# Side-chain swaps in an antibody Fv designed against a xylanase lectin domain

The target is the ricin B-type lectin domain of *Streptomyces lividans* endo-1,4-beta-xylanase A.

Target sequence: SGRCLDVPDASTSDGTQLQLWDCHSGTNQQWAATDAGELRVYGDKCLDAAGTSNGSKVQIYSCWGGDNQKWRLNSDGSVVGVQSGLCLDAVGNGTANGTLIQLYTCSNGSNQRWTRT

Starting heavy and light chains, each numbered sequentially: VH: EVQLVQSGAEVKKPGASVKVSCKASGYTFTDHFIHWVRQAPGQGLEWIGGINLLSLVPKYRQKFQGRVTMTADTSTSTVYMELSSLRSEDTAVYYCARDSTEDPVIDPGSAFGVWGQGTLVTVSS VL: DVQVTQSPSSLSASVGDRVTITCRSSQSLPEYKGKSYLSWYLHKPGKAPQLLIYEASSRASGVPDRFSGSGSGTDFTLTISSLQPEDFATYYCMQYFKSPYTFGQGTKVEIK

Co-folded model of the target and the binder:
């Protein structure tokens, strides 16, 4: 949709679910990929899958090194959780500010297609 | 009652393949991972790999990569593990095991709470 | 890869004894939601393994309260407070923090 992966209200709290939001330069939208497969924000928080099933929320959580915080960024734009094999998904095919982010079965849909930088 | 029932013992020659089945019952098949663990004679337990039954994406221990394939048939709630290019050191009892995650929507993967009865695979020349 | 090593490799004990088995990880196991991803299993010949403890200290359903787990970081302990005849078996720890999941070499608990 042209919107960015965003931590609501620039929260640093573990368990904060991600959303789509208008792209800006704030640190709550600055994700760094690590060689270990993490996507980090704020240096020490990781993109974190809360579970392994459809509808599991995607949140920030303190980086701990587990597979639920490792992601495969594919050339087709999909972002796949290493533990679950499921895709980073904008809920309900939504494009608006505040659309929540979840895990869902990979579909090749536009709501599962992400562009870096 | 949650149960995992495995196929019977197999005797194979080196170089052959074996396919062991694990039929699940008593729970929603796609809510859990199934893992495979083996024990060779006189040895401890060794994790082979596991598969998420919702995504059908397996993960294998590196030493088995290229020789093991894990698949499932959701219509029969059955998981399969196929091991190819068998060697005498592959002689072992092979177990399937289900994770103990209560709610996969809000909990990541867990320890192995339910086990099949085991399948002896003997590889002999 | 994360390795886990058990101590002792075997022990002899009498019914009623307190038994302690240790599991040491080659690297610190980080906590997630306050839990360490280490489990303990009981295994008898001809039977499937049985989960005793998960998340380092949580008893699995149906496991008697004489079994307890503790520890964090690199050092973990399984304790059997009063050994019963059915407890003579081989015990394994397993880390499931990250792939590949790895078991300890086992601790055989034998009757004295």
């Amino acid at each position: 949709s042209g919107r960015c992966l965003d931590v609501p209200d620039a929260s640093t709290s573990d368990g904060t679910q991600l959303q789509l939001w208008d792209c800006h330069s704030g640190t709550n939208q600055q994700w760094a990929a690590t060689d270990a497969g993490e996507l980090r924000v704020y240096g020490d928080k990781c993109l974190d899958a809360a579970g392994t099933s459809n509808g599991s929320k995607v949140q920030i959580y303190s980086c701990w090194g587990g597979d639920n915080q490792k992601w495969r960024l594919n050339s087709d734009g999909s972002v796949v959780g290493v533990q679950s094999g499921l895709c980073l998904d904008a809920v309900g095919n939504g494009t608006a500010n505040g659309t929540l982010i979840q895990l869902y079965t990979c579909s090749n849909g536009s709501n599962q297609r992400w562009t870096r930088t | 009652e949650v149960q995992l029932v495995q196929s019977g013992a197999e005797v194979k020659k080196p170089g052959a393949s074996v396919k062991v089945s694990c039929k699940a019952s008593g729970y929603t098949f796609t809510d859990h991972f199934i893992h495979w663990v083996r024990q060779a004679p006189g040895q401890g337990l060794e994790w082979i790999g596991g598969i998420n039954l919702l995504s059908l994406v397996p993960k294998y221990r590196q030493k088995f990569q290229g020789r093991v394939t894990m698949t499932a048939d959701t219509s029969t709630s059955t998981v399969y593990m196929e091991l190819s290019s068998l060697r005498s050191e592959d002689t072992a009892v092979y177990y399937c095991a289900r994770d103990s995650t209560e709610d996969p929507v809000i909990d990541p993967g867990s320890a192995f709470g339910v086990w099949g009865q085991g399948t002896l695979v003997t590889v002999s020349s | 890869d994360v390795q886990v090593t058990q101590s002792p490799s075997s022990l002899s004990a009498s019914v009623g004894d307190r038994v302690t088995i240790t599991c040491r990880s080659s690297q610190s196991l980080p906590e997630y939601k306050g839990k360490s991803y280490l489990s303990w299993y009981l295994h008898k010949p001809g039977k499937a393994p049985q989960l005793l403890i998960y998340e380092a200290s949580s008893r699995a359903s149906g496991v008697p309260d004489r079994f307890s787990g503790s520890g964090s970081g690199t050092d973990f302990t399984l304790t059997i407070s009063s050994l019963q005849p059915e407890d003579f078996a081989t015990y394994y720890c397993m880390q499931y923090f990250k792939s590949p999941y790895t078991f300890g070499q086992g601790t055989k608990v034998e009757i004295k």

Every structure and effect on binding here is computed by a predictive model, not measured.

## Heavy Asn52Gln, heavy Pro104Asn, light Phe97Gln

Q: What do amide swaps in CDR-H2, CDR-H3 and CDR-L3 do?

A: Together they are predicted to be neutral, so the starting design remains the best so far, the incumbent. Heavy Asn104 loses proline's backbone hydrogen bonds to target Thr52, Ser53 and Ser56, while heavy Gln52 bonds to the backbone of target Thr52 instead of Ser84. Light Gln97 trades some packing for backbone bonds to target Trp64 and Gly65, which may compensate.

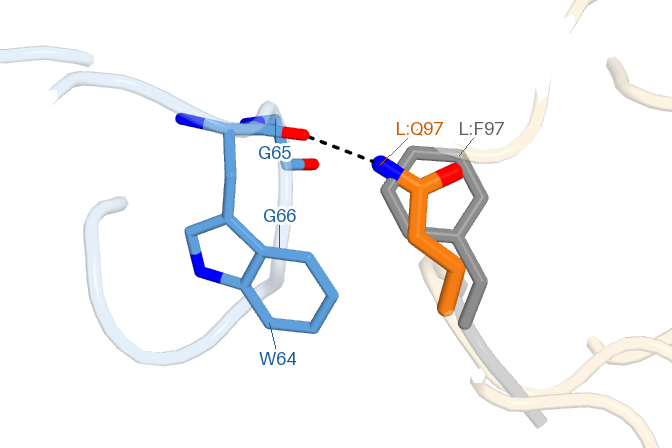
Light Phe97Gln near target Trp64, Gly65 and Gly66, with the old side chain gray, the new orange and the target blue. Dashes in these pictures mark polar contacts in a single prediction; some don't hold up in repeat predictions, and the text doesn't count them.

## Heavy Pro108Thr

Q: Can threonine replace this CDR-H3 proline?

A: The swap is predicted to weaken binding. Proline only grazes the target around Ala50, Asn68 and Gln83, yet the mutant cannot be placed reliably. The ring may help shape this version of the loop.

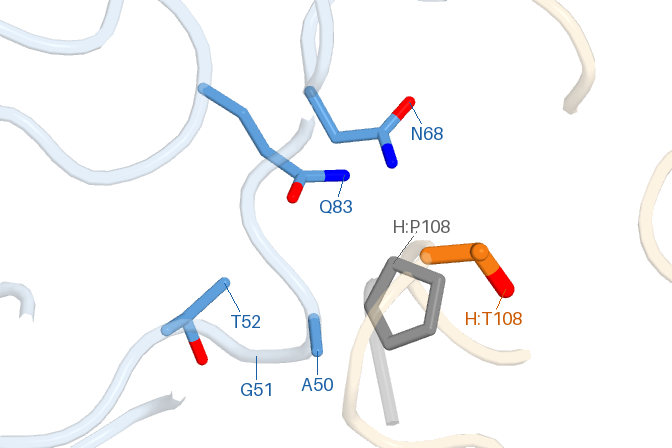
Heavy Pro108Thr with target Ala50, Asn68 and Gln83.

## Heavy Ile106Thr

Q: What about a smaller, polar residue earlier in CDR-H3?

A: Predicted affinity increases, and this mutant becomes the incumbent. Both residues merely brush target Ala50 and Gly51, so contacts do not explain the gain.

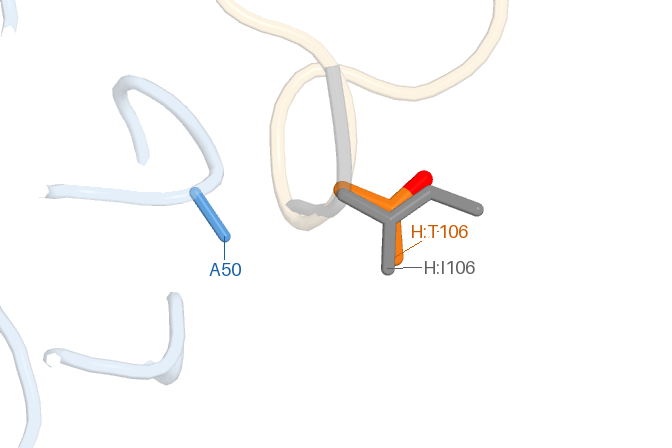
Heavy Ile106Thr beside target Ala50.

## Heavy Val105Lys, heavy Gly109Phe, light Tyr37Glu

Q: How do new charges and bulk across CDR-H3 and CDR-L1 fare?

A: The mutant is far inferior by the score. In the incumbent, heavy Val105 bonds through its backbone to target Ser56, and light Tyr37 lies against target Trp64. Trading that ring for a charge may hurt, but the mutant's pose is too uncertain to tell.

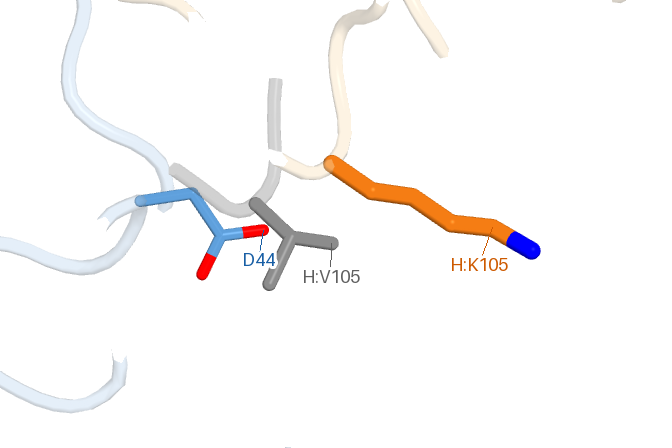
Heavy Val105Lys with target Asp44, the old binder overlaid on the new pose.

## Heavy Pro108Gly

Q: What follows from making CDR-H3 more flexible?

A: Predicted affinity decreases. Proline's packing against target Asn68 fades, and heavy Pro104 loses its backbone bonds to target Thr52 and Ser53. A looser loop may hold that pairing less well.

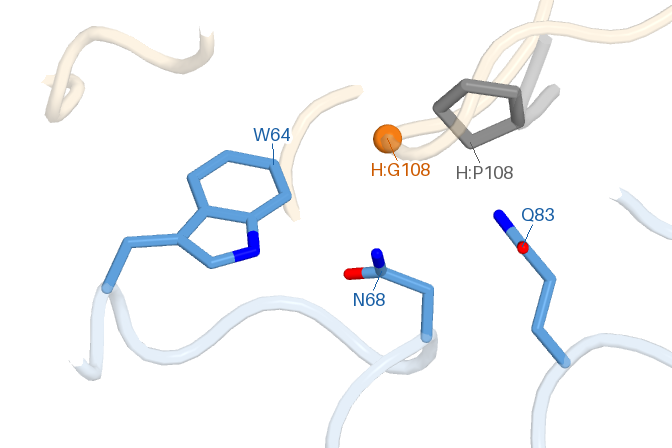
Heavy Pro108Gly, overlaid on the new pose, with target Trp64, Asn68 and Gln83.

## Light Glu31Met

Q: Does removing this CDR-L1 charge matter?

A: The swap is predicted to be neutral and is not kept. Either side chain only skims target Trp64, suggesting a peripheral position.

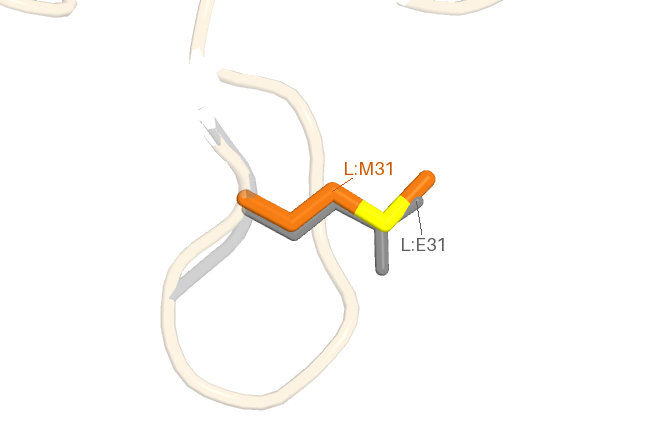
Light Glu31Met, with no target residue close enough to draw.

## Heavy Asp107Gln

Q: What if this CDR-H3 acid becomes a longer amide?

A: The mutant is slightly inferior by the score. The backbone bond to target Ala50 survives. Heavy Asn52 loses its bond to target Thr52, but other bonds form, leaving the cause unclear.

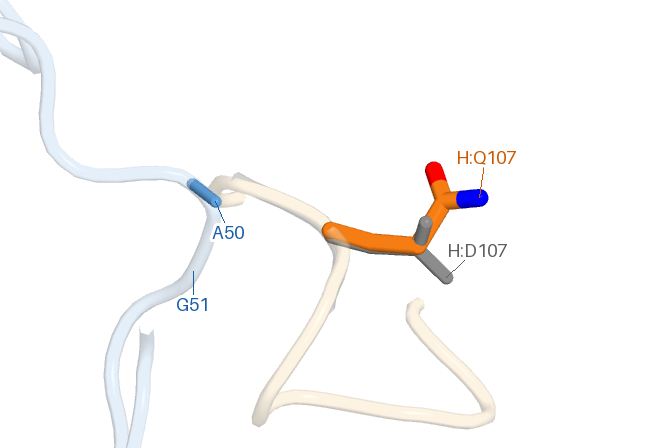
Heavy Asp107Gln beside target Ala50 and Gly51.

## Heavy Pro104Glu, Val105Gly and Thr106Ser

Q: How does CDR-H3 take an acid followed by two small residues?

A: This is predicted to be strongly deleterious. Heavy positions 104 and 105 lose their bonds to target Thr52, Ser53 and Ser56. Heavy Ser106 takes over the bond to target Ala50 from heavy Asp107, suggesting that the loop slips out of register.

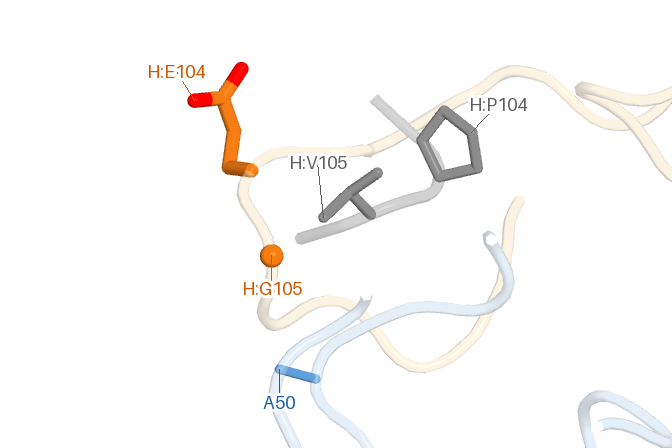
Heavy Val105Gly and Pro104Glu, overlaid on the new pose, with target Ala50.

## Heavy Phe33Leu, Pro104Thr and Val105Leu

Q: What happens when CDR-H1 and CDR-H3 each lose a ring and the valine grows?

A: Predicted affinity decreases sharply, and no dependable pose emerges. The swaps alter residues that pack against target Thr52, Ser53 and Gln83 or bond to target Ser56, so no single one can be blamed.

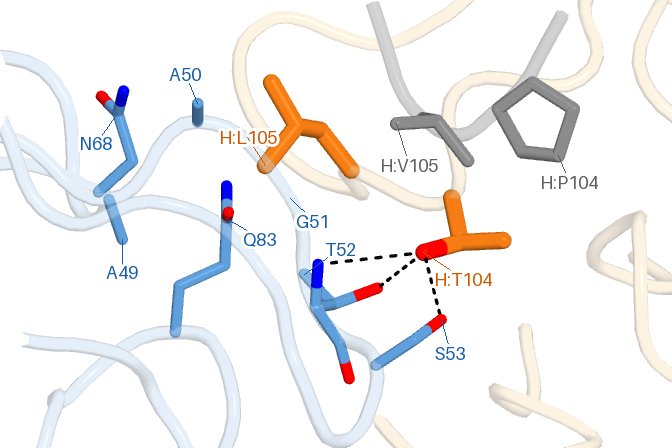
Heavy Val105Leu and Pro104Thr, overlaid on the new pose, with target Ala49 through Ser53.

## Heavy Thr101Val, heavy Asp107Ser, light Lys33Arg

Q: What comes of valine and serine in CDR-H3 with arginine in CDR-L1?

A: The mutant is slightly superior by the score and becomes the incumbent. Heavy position 101 still makes no lasting contact, heavy Ser107 keeps the backbone bond to target Ala50, and light Arg33 loosens lysine's contact with target Tyr61. None of this clearly explains the gain.

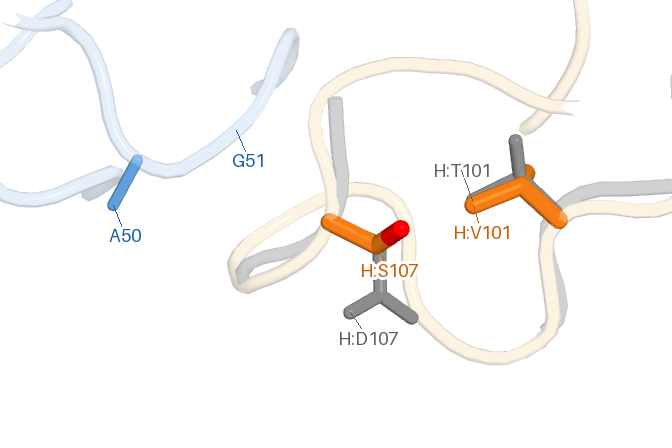
Heavy Asp107Ser and Thr101Val with target Ala50 and Gly51.

## Heavy Val105Pro, light Tyr37Phe, light Lys98Gln

Q: How does another CDR-H3 proline fare alongside swaps in CDR-L1 and CDR-L3?

A: The set is predicted to weaken binding greatly. Light Phe37 still meets target Trp64, and light Gln98 gains a bond to the backbone of target Gly65. However, heavy positions 104 and 105 lose their bonds to target Thr52, Ser53 and Ser56, plausibly because proline restricts the backbone and lacks an amide hydrogen.

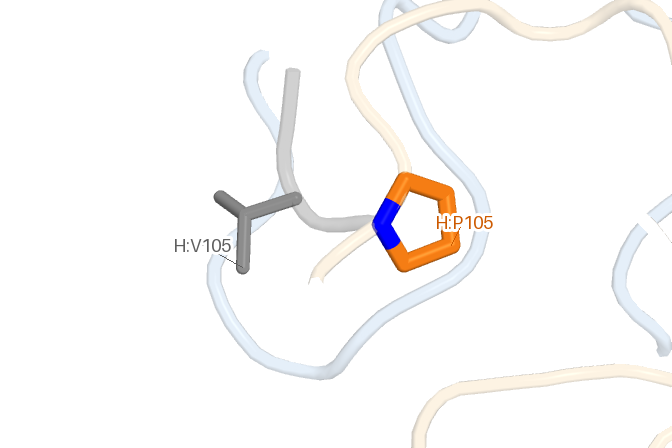
Heavy Val105Pro, overlaid on the new pose, with no target residue near enough to draw.

## Heavy Pro108Thr, heavy Gly109Asn, light Lys98Gln

Q: What do neutral polar residues in CDR-H3 and CDR-L3 do together?

A: They are predicted to strengthen binding, and all are carried forward. Heavy Thr108 adds packing against target Ala50 and Gly51. Where glycine makes no lasting contact, heavy Asn109 rests on target Trp64 and hydrogen-bonds to target Gln83. Light Gln98 and Arg33 bond to the target backbone at Gly65 and Ala50, respectively, although heavy Lys59 loses its salt bridge to target Asp67.

Heavy Pro108Thr alone is predicted to be deleterious in the starting design, so its effect may depend on its neighbors.

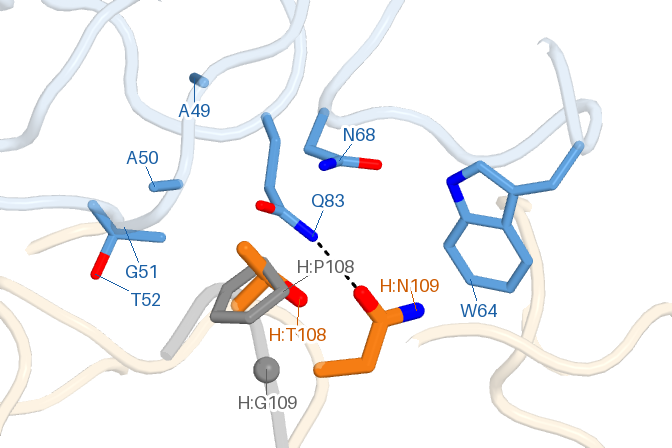
Heavy Pro108Thr and Gly109Asn with target Ala50, Gly51, Trp64, Asn68 and Gln83.

## Heavy Asn109Leu

Q: Can a similarly sized hydrocarbon replace this CDR-H3 amide?

A: The swap is predicted to be deleterious. Leucine keeps the packing against target Trp64 but cannot hydrogen-bond to target Gln83, which suggests that the amide's polarity matters.

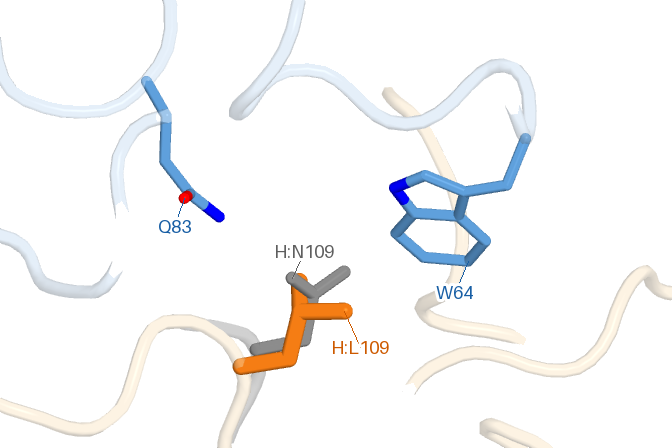
Heavy Asn109Leu with target Trp64 and Gln83.

## Heavy Val105Lys, heavy Thr108Pro, light Arg33Lys

Q: What if a CDR-H3 lysine accompanies two returns to starting residues?

A: Predicted affinity decreases. Heavy Lys105 preserves the backbone bond to target Ser56, but heavy Pro108 and light Lys33 no longer pack against target Ala50. Heavy Asn109 also loses its bond to target Gln83, and any of these losses could contribute.

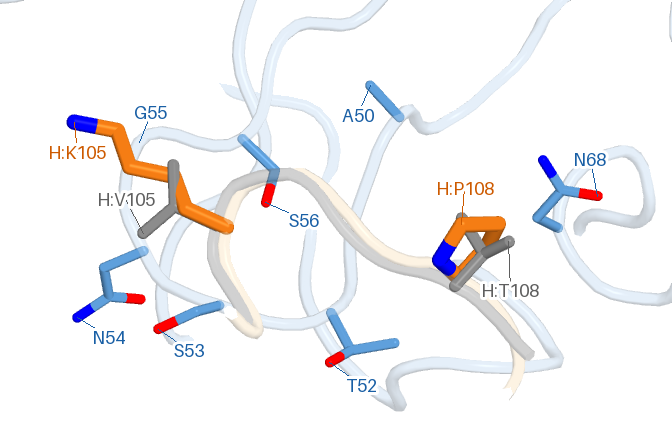
Heavy Thr108Pro and Val105Lys with target Ala50, Gly55, Ser56 and Asn68.

## Heavy Pro104Ser, heavy Ser107Leu, light Tyr32Phe

Q: How do two CDR-H3 swaps combine with removal of a CDR-L1 hydroxyl?

A: The mutant is far inferior by the score, and its placement is uncertain. Phenylalanine cannot make the hydrogen bonds that light Tyr32 offers target Asp48 and Asn68. Disturbing heavy Pro104, which pairs with target Thr52 and Ser53, may also count.

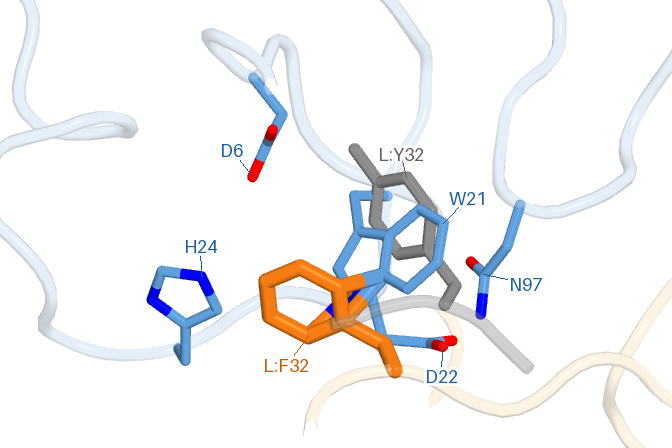
Light Tyr32Phe, overlaid on the new pose, with target Asp6, Trp21, Asp22, His24 and Asn97.

## Light Phe97Tyr

Q: Does a hydroxyl on this CDR-L3 ring change anything?

A: Predicted affinity is about unchanged, and the incumbent stays. Tyrosine gains a bond to the backbone of target Trp64 but gives up packing against target Gly66, perhaps an even trade.

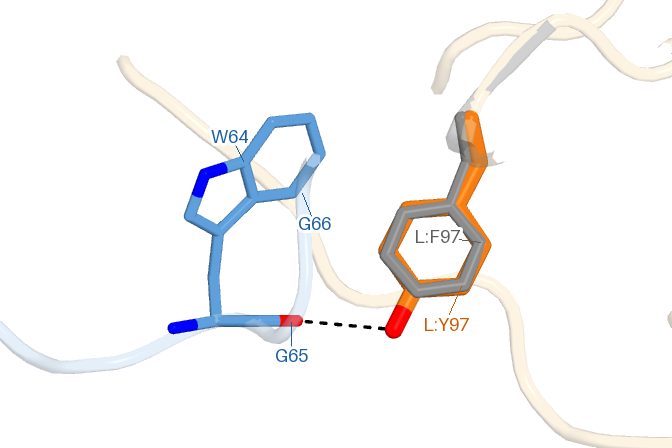
Light Phe97Tyr beside target Trp64, Gly65 and Gly66.

## Heavy Val105Asn, heavy Asn109Tyr, light Phe97Thr

Q: How do these hydrogen-bonding side chains fare in CDR-H3 and CDR-L3?

A: They are predicted to weaken binding. Heavy Asn105 adds bonds to target Ser53 and Asn54, and heavy Tyr109 to target Asp67 and Asn68. These may not repay the loss of heavy Asn109's bond to target Gln83 and light Phe97's cover over target Gly65 and Gly66.

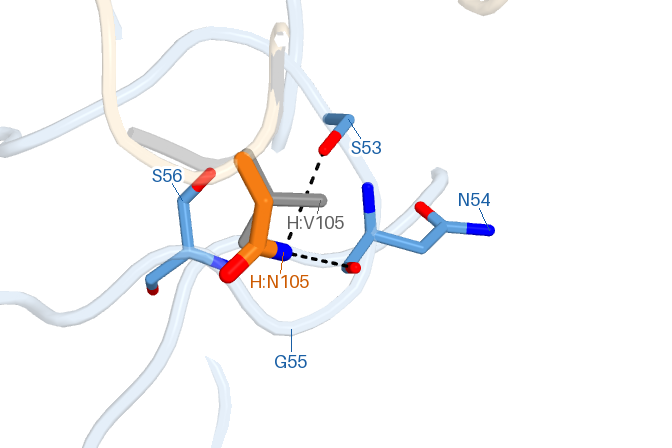
Heavy Val105Asn with target Ser53 through Ser56.

## Heavy Asn109Phe

Q: What does an aromatic ring do here in CDR-H3 on its own?

A: This mutant is inferior by the score. The ring packs broadly against target Trp64, Gly66, Asn68 and Gln83 but sacrifices the hydrogen bond to Gln83, and light Arg33 lets go of target Ala50. Extra packing appears to be no substitute for the polar fit.

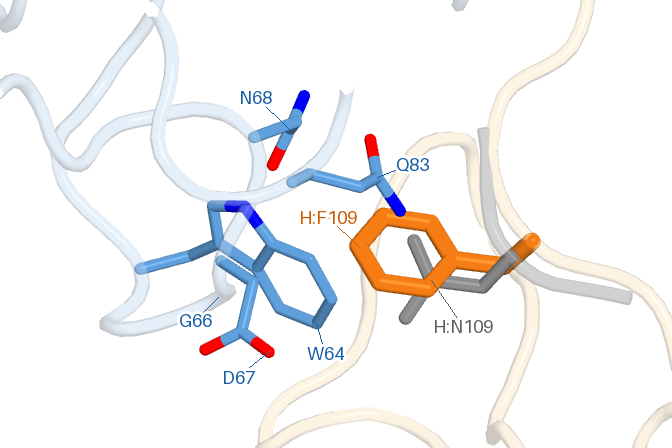
Heavy Asn109Phe with target Trp64, Gly66, Asn68 and Gln83.

## Heavy Pro104Asp, Ser107Leu and Thr108Asn

Q: What results from an acid, a leucine and an amide along CDR-H3?

A: Predicted affinity decreases steeply. Heavy Leu107 settles against target Gly51 and Thr52, but heavy positions 104 and 108 disengage, and heavy Val105 loses its bond to target Ser56. The loop seems to lose its seating.

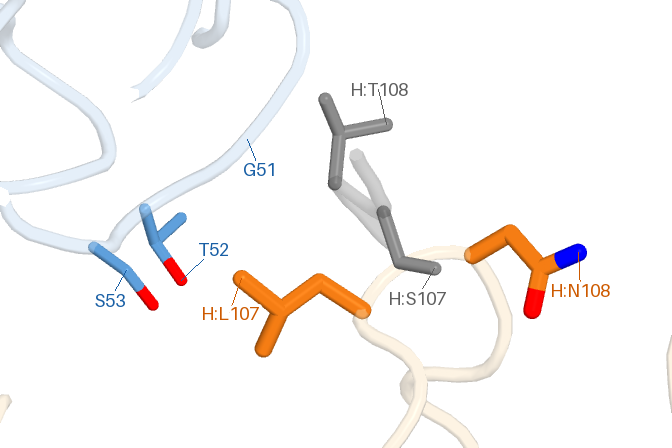
Heavy Thr108Asn and Ser107Leu, overlaid on the new pose, with target Gly51, Thr52 and Ser53.

## The final design

The best design carries heavy Thr101Val, Ile106Thr, Asp107Ser, Pro108Thr and Gly109Asn, with light Lys33Arg and Lys98Gln. It is far superior to the start by the score, and its interface is confidently predicted.

Final sequences: VH: EVQLVQSGAEVKKPGASVKVSCKASGYTFTDHFIHWVRQAPGQGLEWIGGINLLSLVPKYRQKFQGRVTMTADTSTSTVYMELSSLRSEDTAVYYCARDSVEDPVTSTNSAFGVWGQGTLVTVSS VL: DVQVTQSPSSLSASVGDRVTITCRSSQSLPEYRGKSYLSWYLHKPGKAPQLLIYEASSRASGVPDRFSGSGSGTDFTLTISSLQPEDFATYYCMQYFQSPYTFGQGTKVEIK

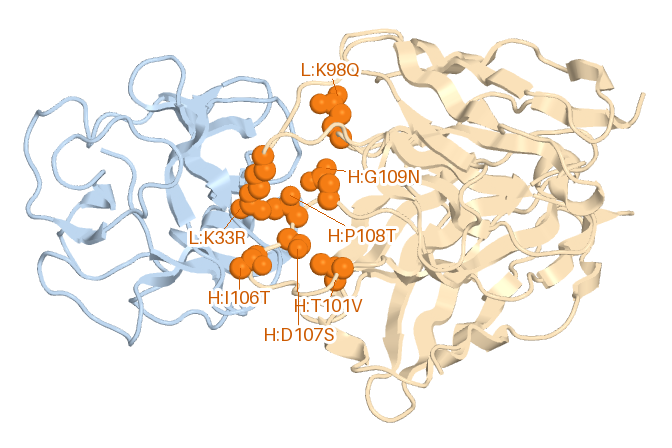
The final complex, with the target pale blue, the binder pale orange and changed side chains as orange spheres.

## What this target wants

The predictions favor a CDR-H3 whose backbone at heavy 104 and 105 meets target Thr52, Ser53 and Ser56. Proline followed by valine suits this role. Most mutants replacing heavy Pro104 are far inferior by the score, though all carry other swaps and the one with asparagine is neutral. Glycine or proline at heavy 105 also looks risky.

At heavy 109, they favor a compact amide that touches target Trp64 while bonding to target Gln83, rather than leucine or an aromatic ring. Threonine at heavy 108 is supported only in combination with that asparagine and light Gln98.

Light Pro30, Tyr32, Tyr37 and Phe97 surround target Trp64 with rings, and light Tyr32 also bonds to target Asp48 and Asn68. Light Arg33, Gln98 and Ser99 add polar contacts, while heavy Phe33, Asn52, Leu54, Ser55 and Val57 cover target Thr52, Ser53 and Ser84 through Leu86. Most of these roles rest on modelled contacts rather than single swaps.

The predictions discourage adding contacts at the expense of this arrangement: even the salt bridge from heavy Lys59 to target Asp67 returns in several mutants with lower predicted affinity.